# Nanobody design against a DUF6968 domain-containing protein

The target was a DUF6968 domain-containing protein from Alphaproteobacteria.

Target sequence: MGTLCVERDIYCRRAGAWAKGNISVYQPFQDLKFDEKGDTWRCDISIEWQDFSCRKNHYGSNGYQALELALRLVPSLIAATDDFHKRNLALYSGDVILDSASLREFFHARLIGDV

Starting nanobody (both chains numbered sequentially): QVQLVESGGGLVQSGDSLRLSCTASGRIVRLDLMGWYRQAPGKRRELVADIWIEGIAKYADSVKGRFTISRDNTKDTVYLQMNSLKPEDTAVYYCNAISVDDVAGYWGKGTQVTVSS

In silico complex, binder last:
């Protein structure tokens, strides 16, 4: 993982108690392993809470696209977890993420202007 | 709704090969990332390999050079060719698929791979 670009809290419930986890997206960089000229960009993602850890990346044709696509991947990675399906996740403590529609709306609206 | 069905598991001897297949069915829009995870008894589920719809693949260090992942996007199917199998490859292998547009992730029920010495 390189330099942190953006991050936000995510909360996971265990035995009725919420604990803070983290979603981190790292600064895009050129990944020379896929292109000798360095035209392929990579953006790394880390998602963690209690005993869960997920590390993924997304490629793009430039740094902007790699970052954009990585940000769009995050909610789908969350949706794949058991904790999401068991309704044990929240973006704010106590505000449970109920379904994929809520998750899509949170990430599309809140990634740009979380107020 | 998407269902993933794995096949190709079984009992083999050390040094043998197996080929796993996983086919997605249901209302499939686009499966951006497909892959294989495995879980041995008493251990955490770990990534074995995954492959993007565009063909970019990634492997766990423990299987590099022995396993090859591929996908057929016309059949919504992902394959794992497992060569030079070792007893430590013994696990339940799970198929996984991620749809970005559907904000969804899917898991198969798993297929047992057992490698005897």
């Amino acid at each position: 993982m390189g330099t942190l670009c953006v991050e936000r809290d995510i909360y996971c419930r265990r035995a009725g108690a919420w604990a803070k986890g983290n979603i981190s997206v790292y600064q895009p960089f050129q990944d020379l392993k896929f292109d000798e000229k360095g035209d392929t960009w990579r953006c790394d993602i880390s998602i963690e809470w209690q005993d869960f850890s997920c590390r993924k990346n997304h490629y793009g044709s430039n740094g902007y696209q790699a970052l954009e696509l990585a940000l769009r991947l995050v909610p789908s990675l969350i949706a794949a977890t058991d904790d999401f399906h068991k309704r044990n996740l929240a973006l704010y403590s106590g505000d449970v993420i109920l379904d994929s529609a809520s998750l899509r709306e949170f990430f599309h609206a809140r990634l740009i202007g979380d107020v | 709704q998407v269902q993933l069905v794995e096949s190709g598991g079984g009992l083999v001897q050390s040094g043998d090969s197996l080929r796993l297949s996983c086919t997605a069915s249901g209302r499939i829009v686009r499966l951006d990332l497909m892959g294989w995870y495995r879980q041995a008894p008493g251990k955490r589920r770990e990534l074995v390999a995954d492959i993007w719809i565009e063909g970019i693949a990634k492997y766990a260090d423990s299987v590099k050079g022995r396993f090859t992942i591929s996908r057929d996007n016309t059949k919504d199917t992902v394959y794992l060719q497992m060569n030079s199998l070792k007893p430590e490859d013994t696990a339940v292998y799970y198929c996984n698929a991620i749809s970005v547009d559907d904000v969804a992730g899917y898991w198969g029920k798993g297929t047992q791979v057992t490698v005897s010495s």

All structures and binding effects described here were predicted by computation, and none was measured.

## CDR2 and the center of CDR3

The binder with I56Y/D101Q/V103Y was predicted to fall far short of the starting design, the first baseline. In CDR2, I56 had packed against target F34 and Y59. In CDR3, D101 had made a backbone hydrogen bond to target R104, while V103 lay against target P75, L103 and R104. The mutant could not be docked reliably. Either tyrosine may have been too bulky, but no single mutation could be blamed.

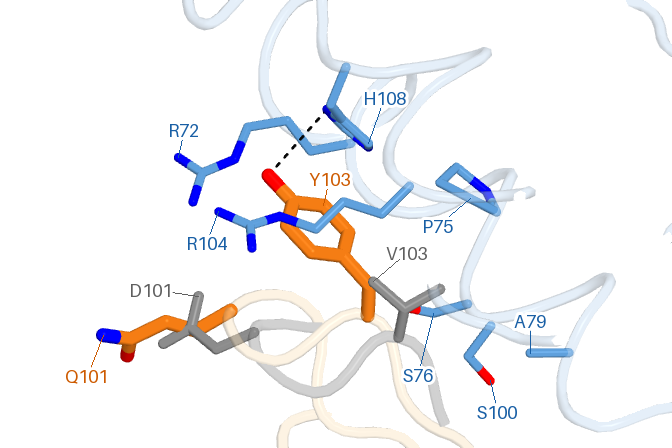
V103Y and D101Q near target R72, P75 and R104, with old side chains gray, new ones orange and target residues blue. Dashes in these pictures mark polar contacts in a single prediction; the discussion ignores those that don't recur across predictions.

S99N appeared strongly detrimental to predicted binding. S99 of CDR3 had formed a backbone hydrogen bond with target S76, and the mutant had no dependable placement. Asparagine keeps the same backbone atoms, so its larger side chain may have disturbed the loop's shape.

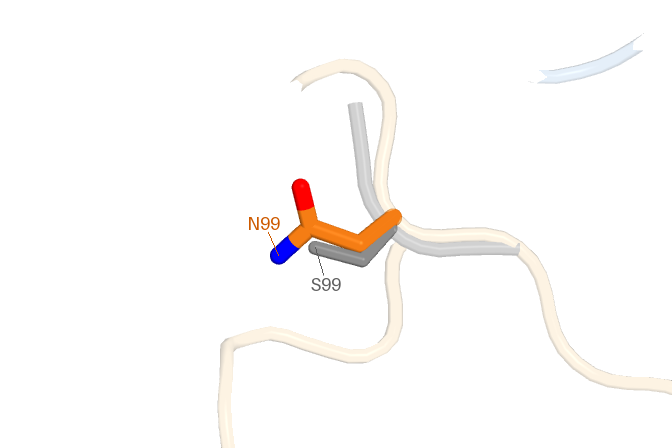
S99N laid onto the earlier pose, with no target residue close enough to be drawn.

Here W52F raised predicted binding, and the mutant became the baseline. The CDR2 tryptophan had packed against target H58 and L73. Phenylalanine kept that packing and also reached target N57, suggesting that a smaller aromatic ring fitted more easily between the target's strand and helix.

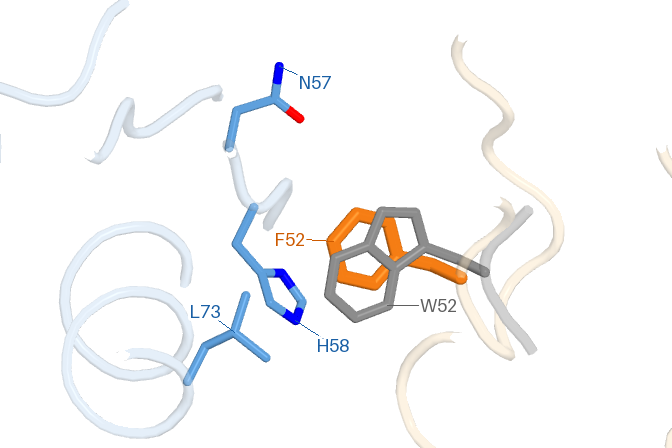
W52F beside target N57, H58 and L73.

The binder with V100S/D102H/A104L badly underperformed the baseline in the prediction, and its position on the target was uncertain. Within CDR3, V100 had rested on target R72 and L73, D102 had grazed target S100, R104 and I112, and A104 had brushed target S76 and A79. Lost hydrophobic packing, lost negative charge and added bulk beside the helix were all possible causes.

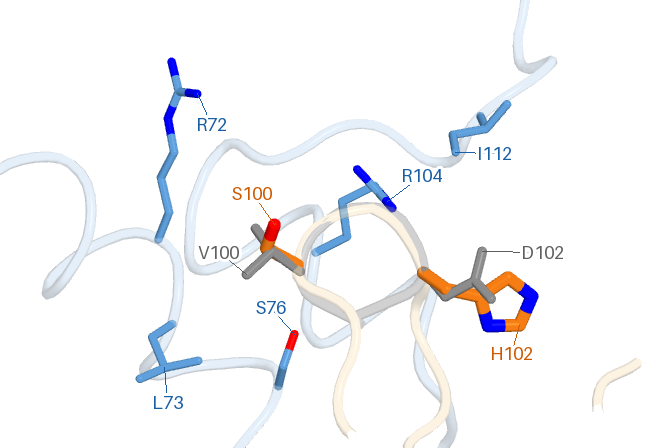
V100S and D102H laid onto the earlier pose, near target R72, L73 and R104.

D101E appeared inconsequential for predicted binding and was not kept. Glutamate retained the backbone hydrogen bond to target R104 but gave up the aspartate's packing against target I112. A bond made through the backbone could plausibly tolerate a longer side chain of the same charge.

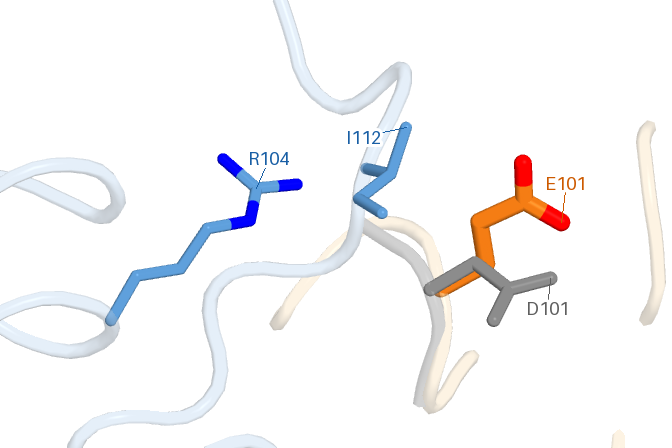
D101E with target R104 and I112.

## The target strand and the flanks of CDR3

Here K58Q improved predicted binding, and it joined W52F in the baseline. The CDR2 lysine had only skimmed target R55 and N57, whereas glutamine hydrogen-bonded to N57. Binder F52 lost its packing on target N57 and L73, yet the balance was favorable. A neutral amide probably suited this basic stretch of the target better than another positive charge.

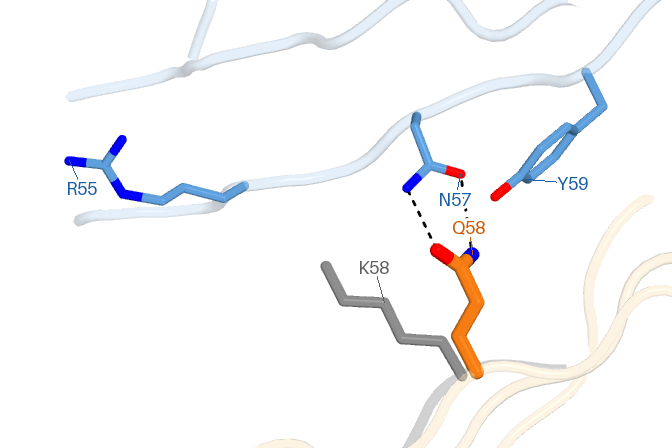
K58Q next to target R55, N57 and Y59.

The binder with F52K/Q58L/D102Y was predicted to bind much more weakly than the baseline, and no credible complex emerged. The mutations removed the ring that packed on target H58, the amide that bonded to target N57, and an acid lying loosely by target S100 and R104. Their separate costs could not be resolved.

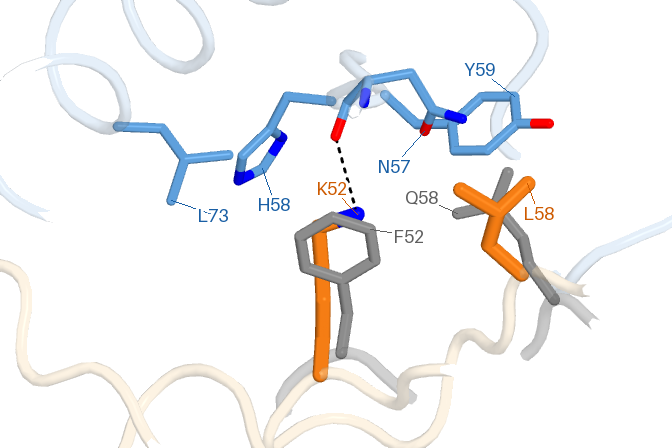
F52K and Q58L near target N57, H58, Y59 and L73.

G105K appeared highly damaging to predicted binding. This CDR3 glycine had made only glancing contact with target S76, A79 and A80, but with lysine the binder could not be placed with confidence. Lying so near the helix, the position may have had no room for a side chain.

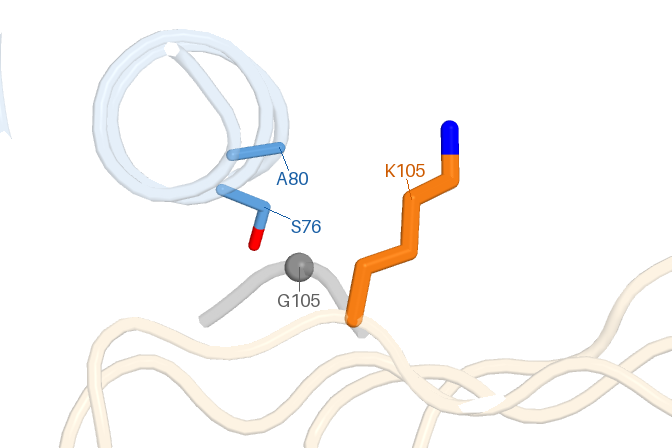
G105K beside target S76 and A80.

Here D102E kept predicted binding steady, and the baseline was unchanged. Both acids touched target S100 and R104 only lightly, so the extra methylene apparently had little to gain or disrupt in this pose.

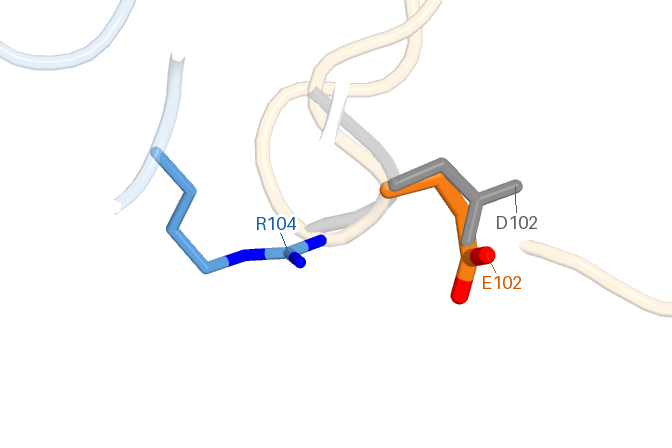
D102E beside target R104.

The binder with F52R/E54S/Q58K was expected to trail the baseline by a wide margin, and its docking was unreliable. F52 had packed on target H58 and Q58 had bonded to target N57, while E54, also in CDR2, had no lasting contact. All three mutations made the loop more positive, which may have been unfavorable near target R55 and K56.

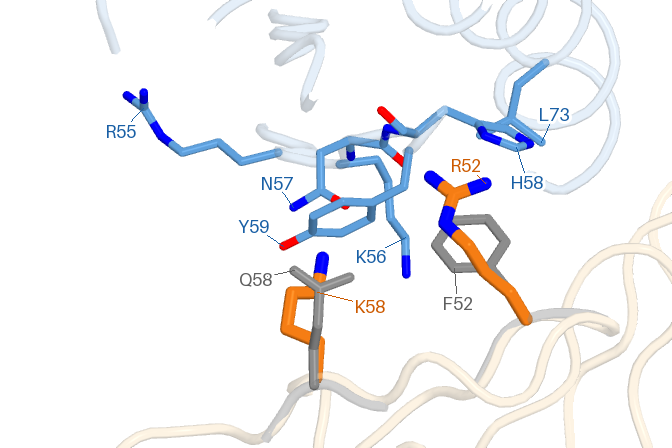
F52R and Q58K laid onto the earlier pose, with target R55 through Y59 and L73.

D50Q appeared very harmful to predicted binding, leaving no trustworthy pose. D50 of CDR2 had formed a salt bridge with target K56, a lysine also met by binder L33 and Y37. Glutamine is both neutral and longer, so it probably lost the charge pairing and fitted that setting poorly.

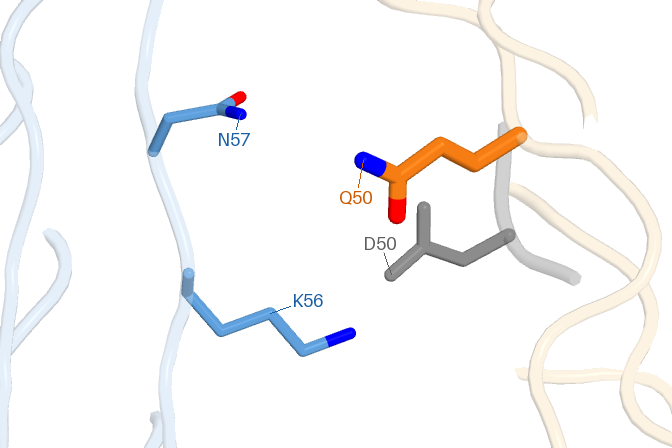
D50Q with target K56 and N57.

## CDR3 along the target helix

Here S99L sharply lowered predicted binding. The serine's backbone hydrogen bond to target S76 could no longer be assessed, because the complex was uncertain. Polar asparagine and nonpolar leucine had now fared alike, which pointed to size or loop geometry more than polarity.

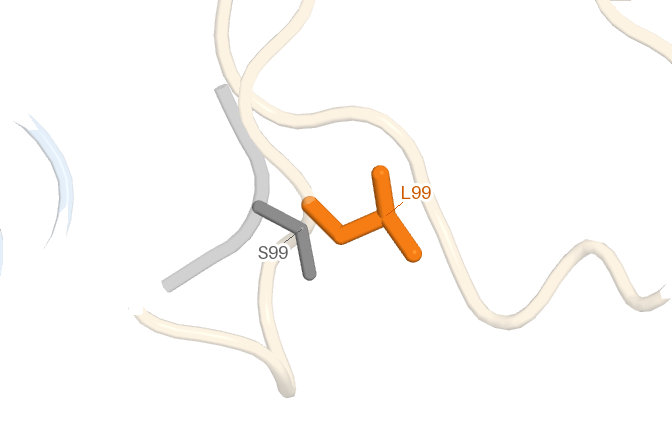
S99L laid onto the earlier pose, where no target residue is near enough to be drawn.

The binder with V103S was predicted to lag far behind the baseline and found no well-defined position. Valine had packed against target P75, L103 and R104 and made a backbone hydrogen bond to target S100. A small, polar serine would cover that largely nonpolar patch poorly, making lost hydrophobic packing the likely cause.

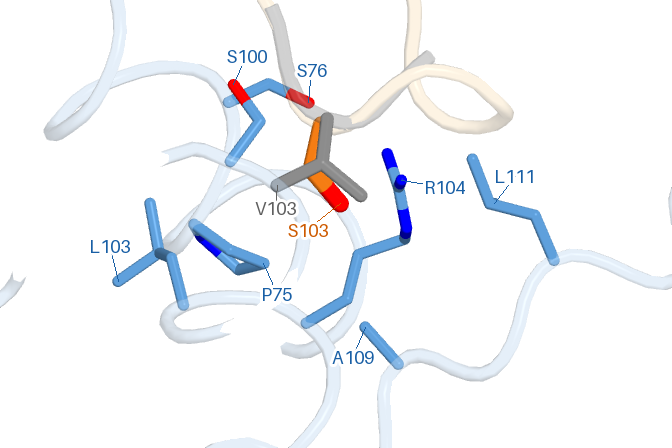
V103S among target P75, S100, L103 and R104.

G105S appeared severely detrimental to predicted binding. Glycine's light contact with target S76, A79 and A80 again gave way to an unresolved complex. Since even serine was not tolerated, the position probably needed either glycine's lack of a side chain or a backbone conformation that glycine adopts easily.

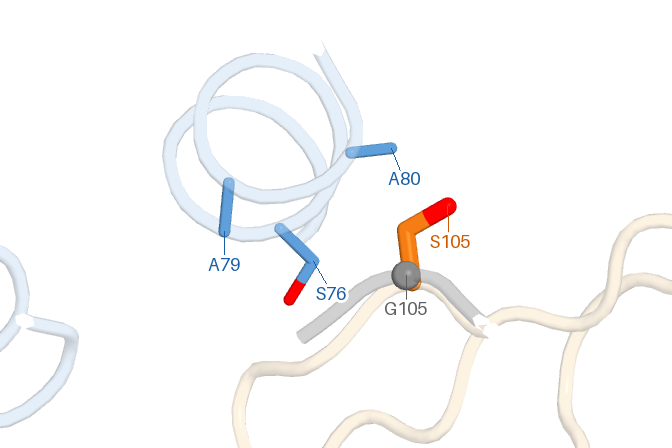
G105S laid onto the earlier pose, beside target S76, A79 and A80.

Here D50E/S99Y/D102A greatly reduced predicted binding, with no convincing placement. The mutations lengthened the acid paired with target K56, enlarged the residue whose backbone bonded to target S76, and removed the acid near target R104. The earlier results at binder position 99 made tyrosine a suspect, so this mutant did not settle whether glutamate could replace D50.

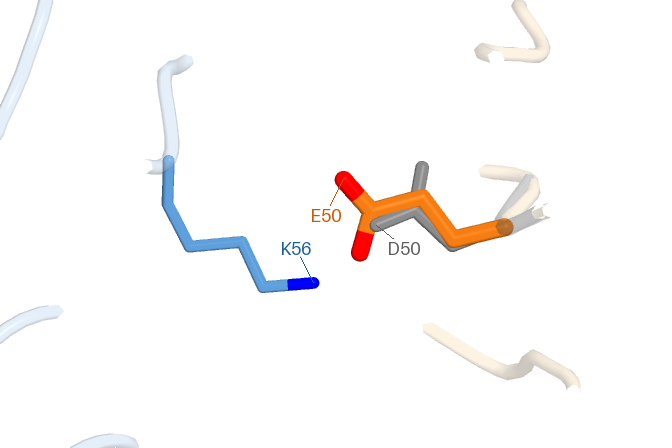
D50E laid onto the earlier pose, next to target K56.

The binder with A104P fell well below the baseline in predicted binding and could not be positioned reliably. Alanine had only brushed target S76 and A79, so lost contacts hardly explained the result. Proline lacks an amide hydrogen and restricts the backbone, and it may have distorted CDR3 where the loop ran along the helix.

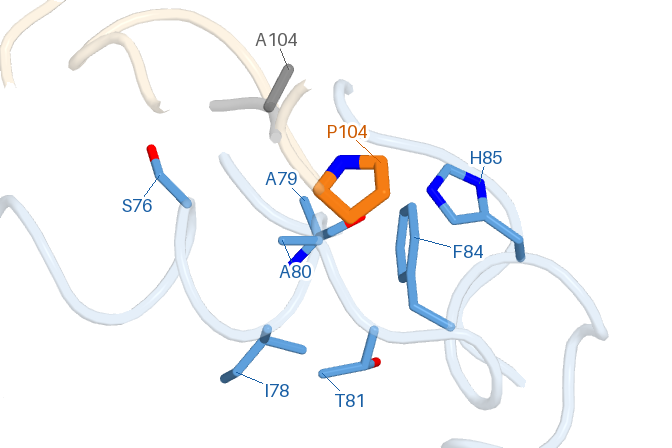
A104P laid onto the earlier pose, near target S76, A79 and A80.

## Outer loop positions and the target's arginines

R30Q/E54S/V100I appeared beneficial to predicted binding, and all three mutations entered the baseline. Binder positions 30 (CDR1) and 54 (CDR2) had no persistent target contact before or after. I100 packed on target R72 and L73 as valine had, perhaps filling the space better, although its contribution was not isolated.

The surrounding contacts shifted as well. Binder F52 gained packing on target Y59, and binder I56 left target F34. The backbone hydrogen bonds from binder D101 to target R104 and from binder V103 to target S100 disappeared. In the new baseline, D101 formed a salt bridge with target R72, D102 formed a salt bridge and a backbone hydrogen bond with target R104, and binder A104 made a backbone hydrogen bond to target S76.

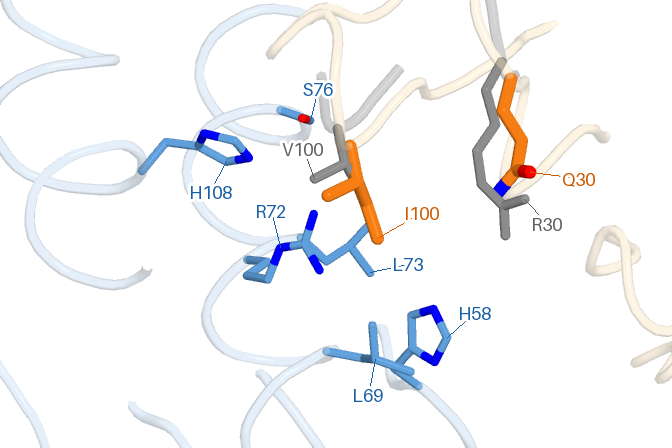
V100I and R30Q, with target residues including L69, R72 and L73.

Here I100V/D102E/A104K lowered predicted binding steeply. Valine still packed on target R72 and L73, but E102 barely reached target R104, losing both the salt bridge and the backbone bond. Binder K104 grazed target S76 and A79 without alanine's hydrogen bond. Elsewhere, binder F52 traded target Y59 for L73, and framework R44 gained packing on target D51. The lost CDR3 polar contacts were a plausible explanation.

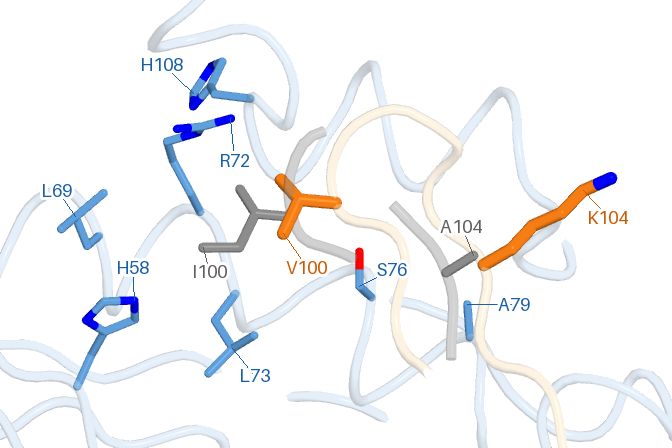
I100V and A104K near target R72, L73, S76 and A79.

The binder with D101E/D102E/A104K was predicted to underperform the baseline heavily, so none of these mutations was kept. E101 lost the salt bridge to target R72, and E102 kept only the backbone bond to target R104. Binder K104 again lacked the bond to target S76, while binder I56 regained target F34. Each glutamate had been tolerated alone, but before the aspartates formed these salt bridges. Side-chain length may have mattered more now, or A104K, shared with the previous mutant, may have displaced the loop.

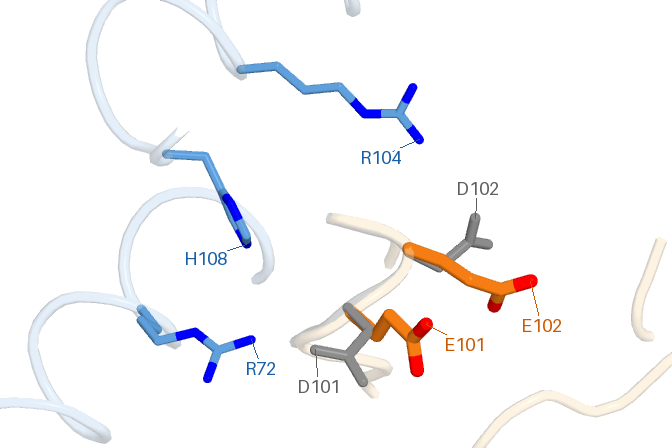
D101E and D102E near target R72, R104 and H108.

## What the target wants from a binder

The best design carried R30Q/W52F/E54S/K58Q/V100I. It had a confidently modelled interface and was predicted to bind far better than the starting nanobody.

Final sequence: QVQLVESGGGLVQSGDSLRLSCTASGRIVQLDLMGWYRQAPGKRRELVADIFISGIAQYADSVKGRFTISRDNTKDTVYLQMNSLKPEDTAVYYCNAISIDDVAGYWGKGTQVTVSS

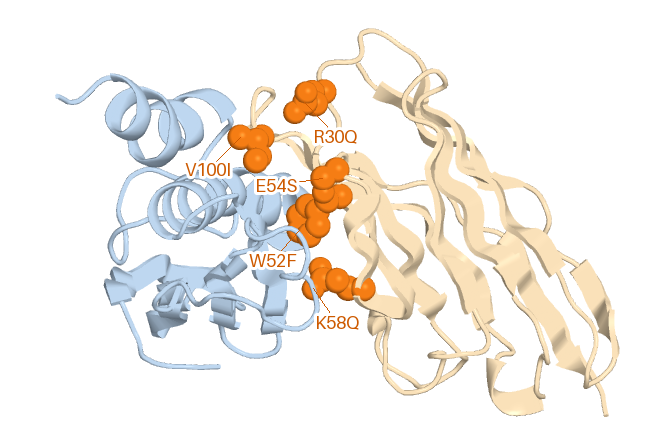
The whole final complex, with the target pale blue, the binder pale orange and side chains that differ from the start as orange spheres.

Along the target strand, the predictions favored an acid at binder position 50, where aspartate paired with target K56, supported by L33 of CDR1 and framework Y37. They preferred phenylalanine to tryptophan at position 52, against target H58 and Y59, and glutamine to lysine at position 58, facing target N57. Binder I56 added nonpolar packing on target Y59.

Along the helices, the favored design used branched hydrophobic side chains: binder I98 on target S76 and L77, I100 on target R72 and L73, and V103 on target P75, L103 and R104. Binder aspartates 101 and 102 paired with target R72 and R104, respectively. Small residues at binder positions 99, 104 and 105 seemed to let CDR3 lie close, with S99 and A104 making backbone bonds to target S76. Framework W107 bonded to the backbone of target A80.

Single mutations gave the clearest warnings. The predictions argued against enlarging binder S99, replacing G105, putting proline at position 104, exchanging V103 for a small polar residue or replacing D50 with a neutral amide. Combined mutations suggested, less firmly, avoiding added positive charge in CDR2, bulk at binder position 104, and longer acids at 101 and 102 once their salt bridges had formed.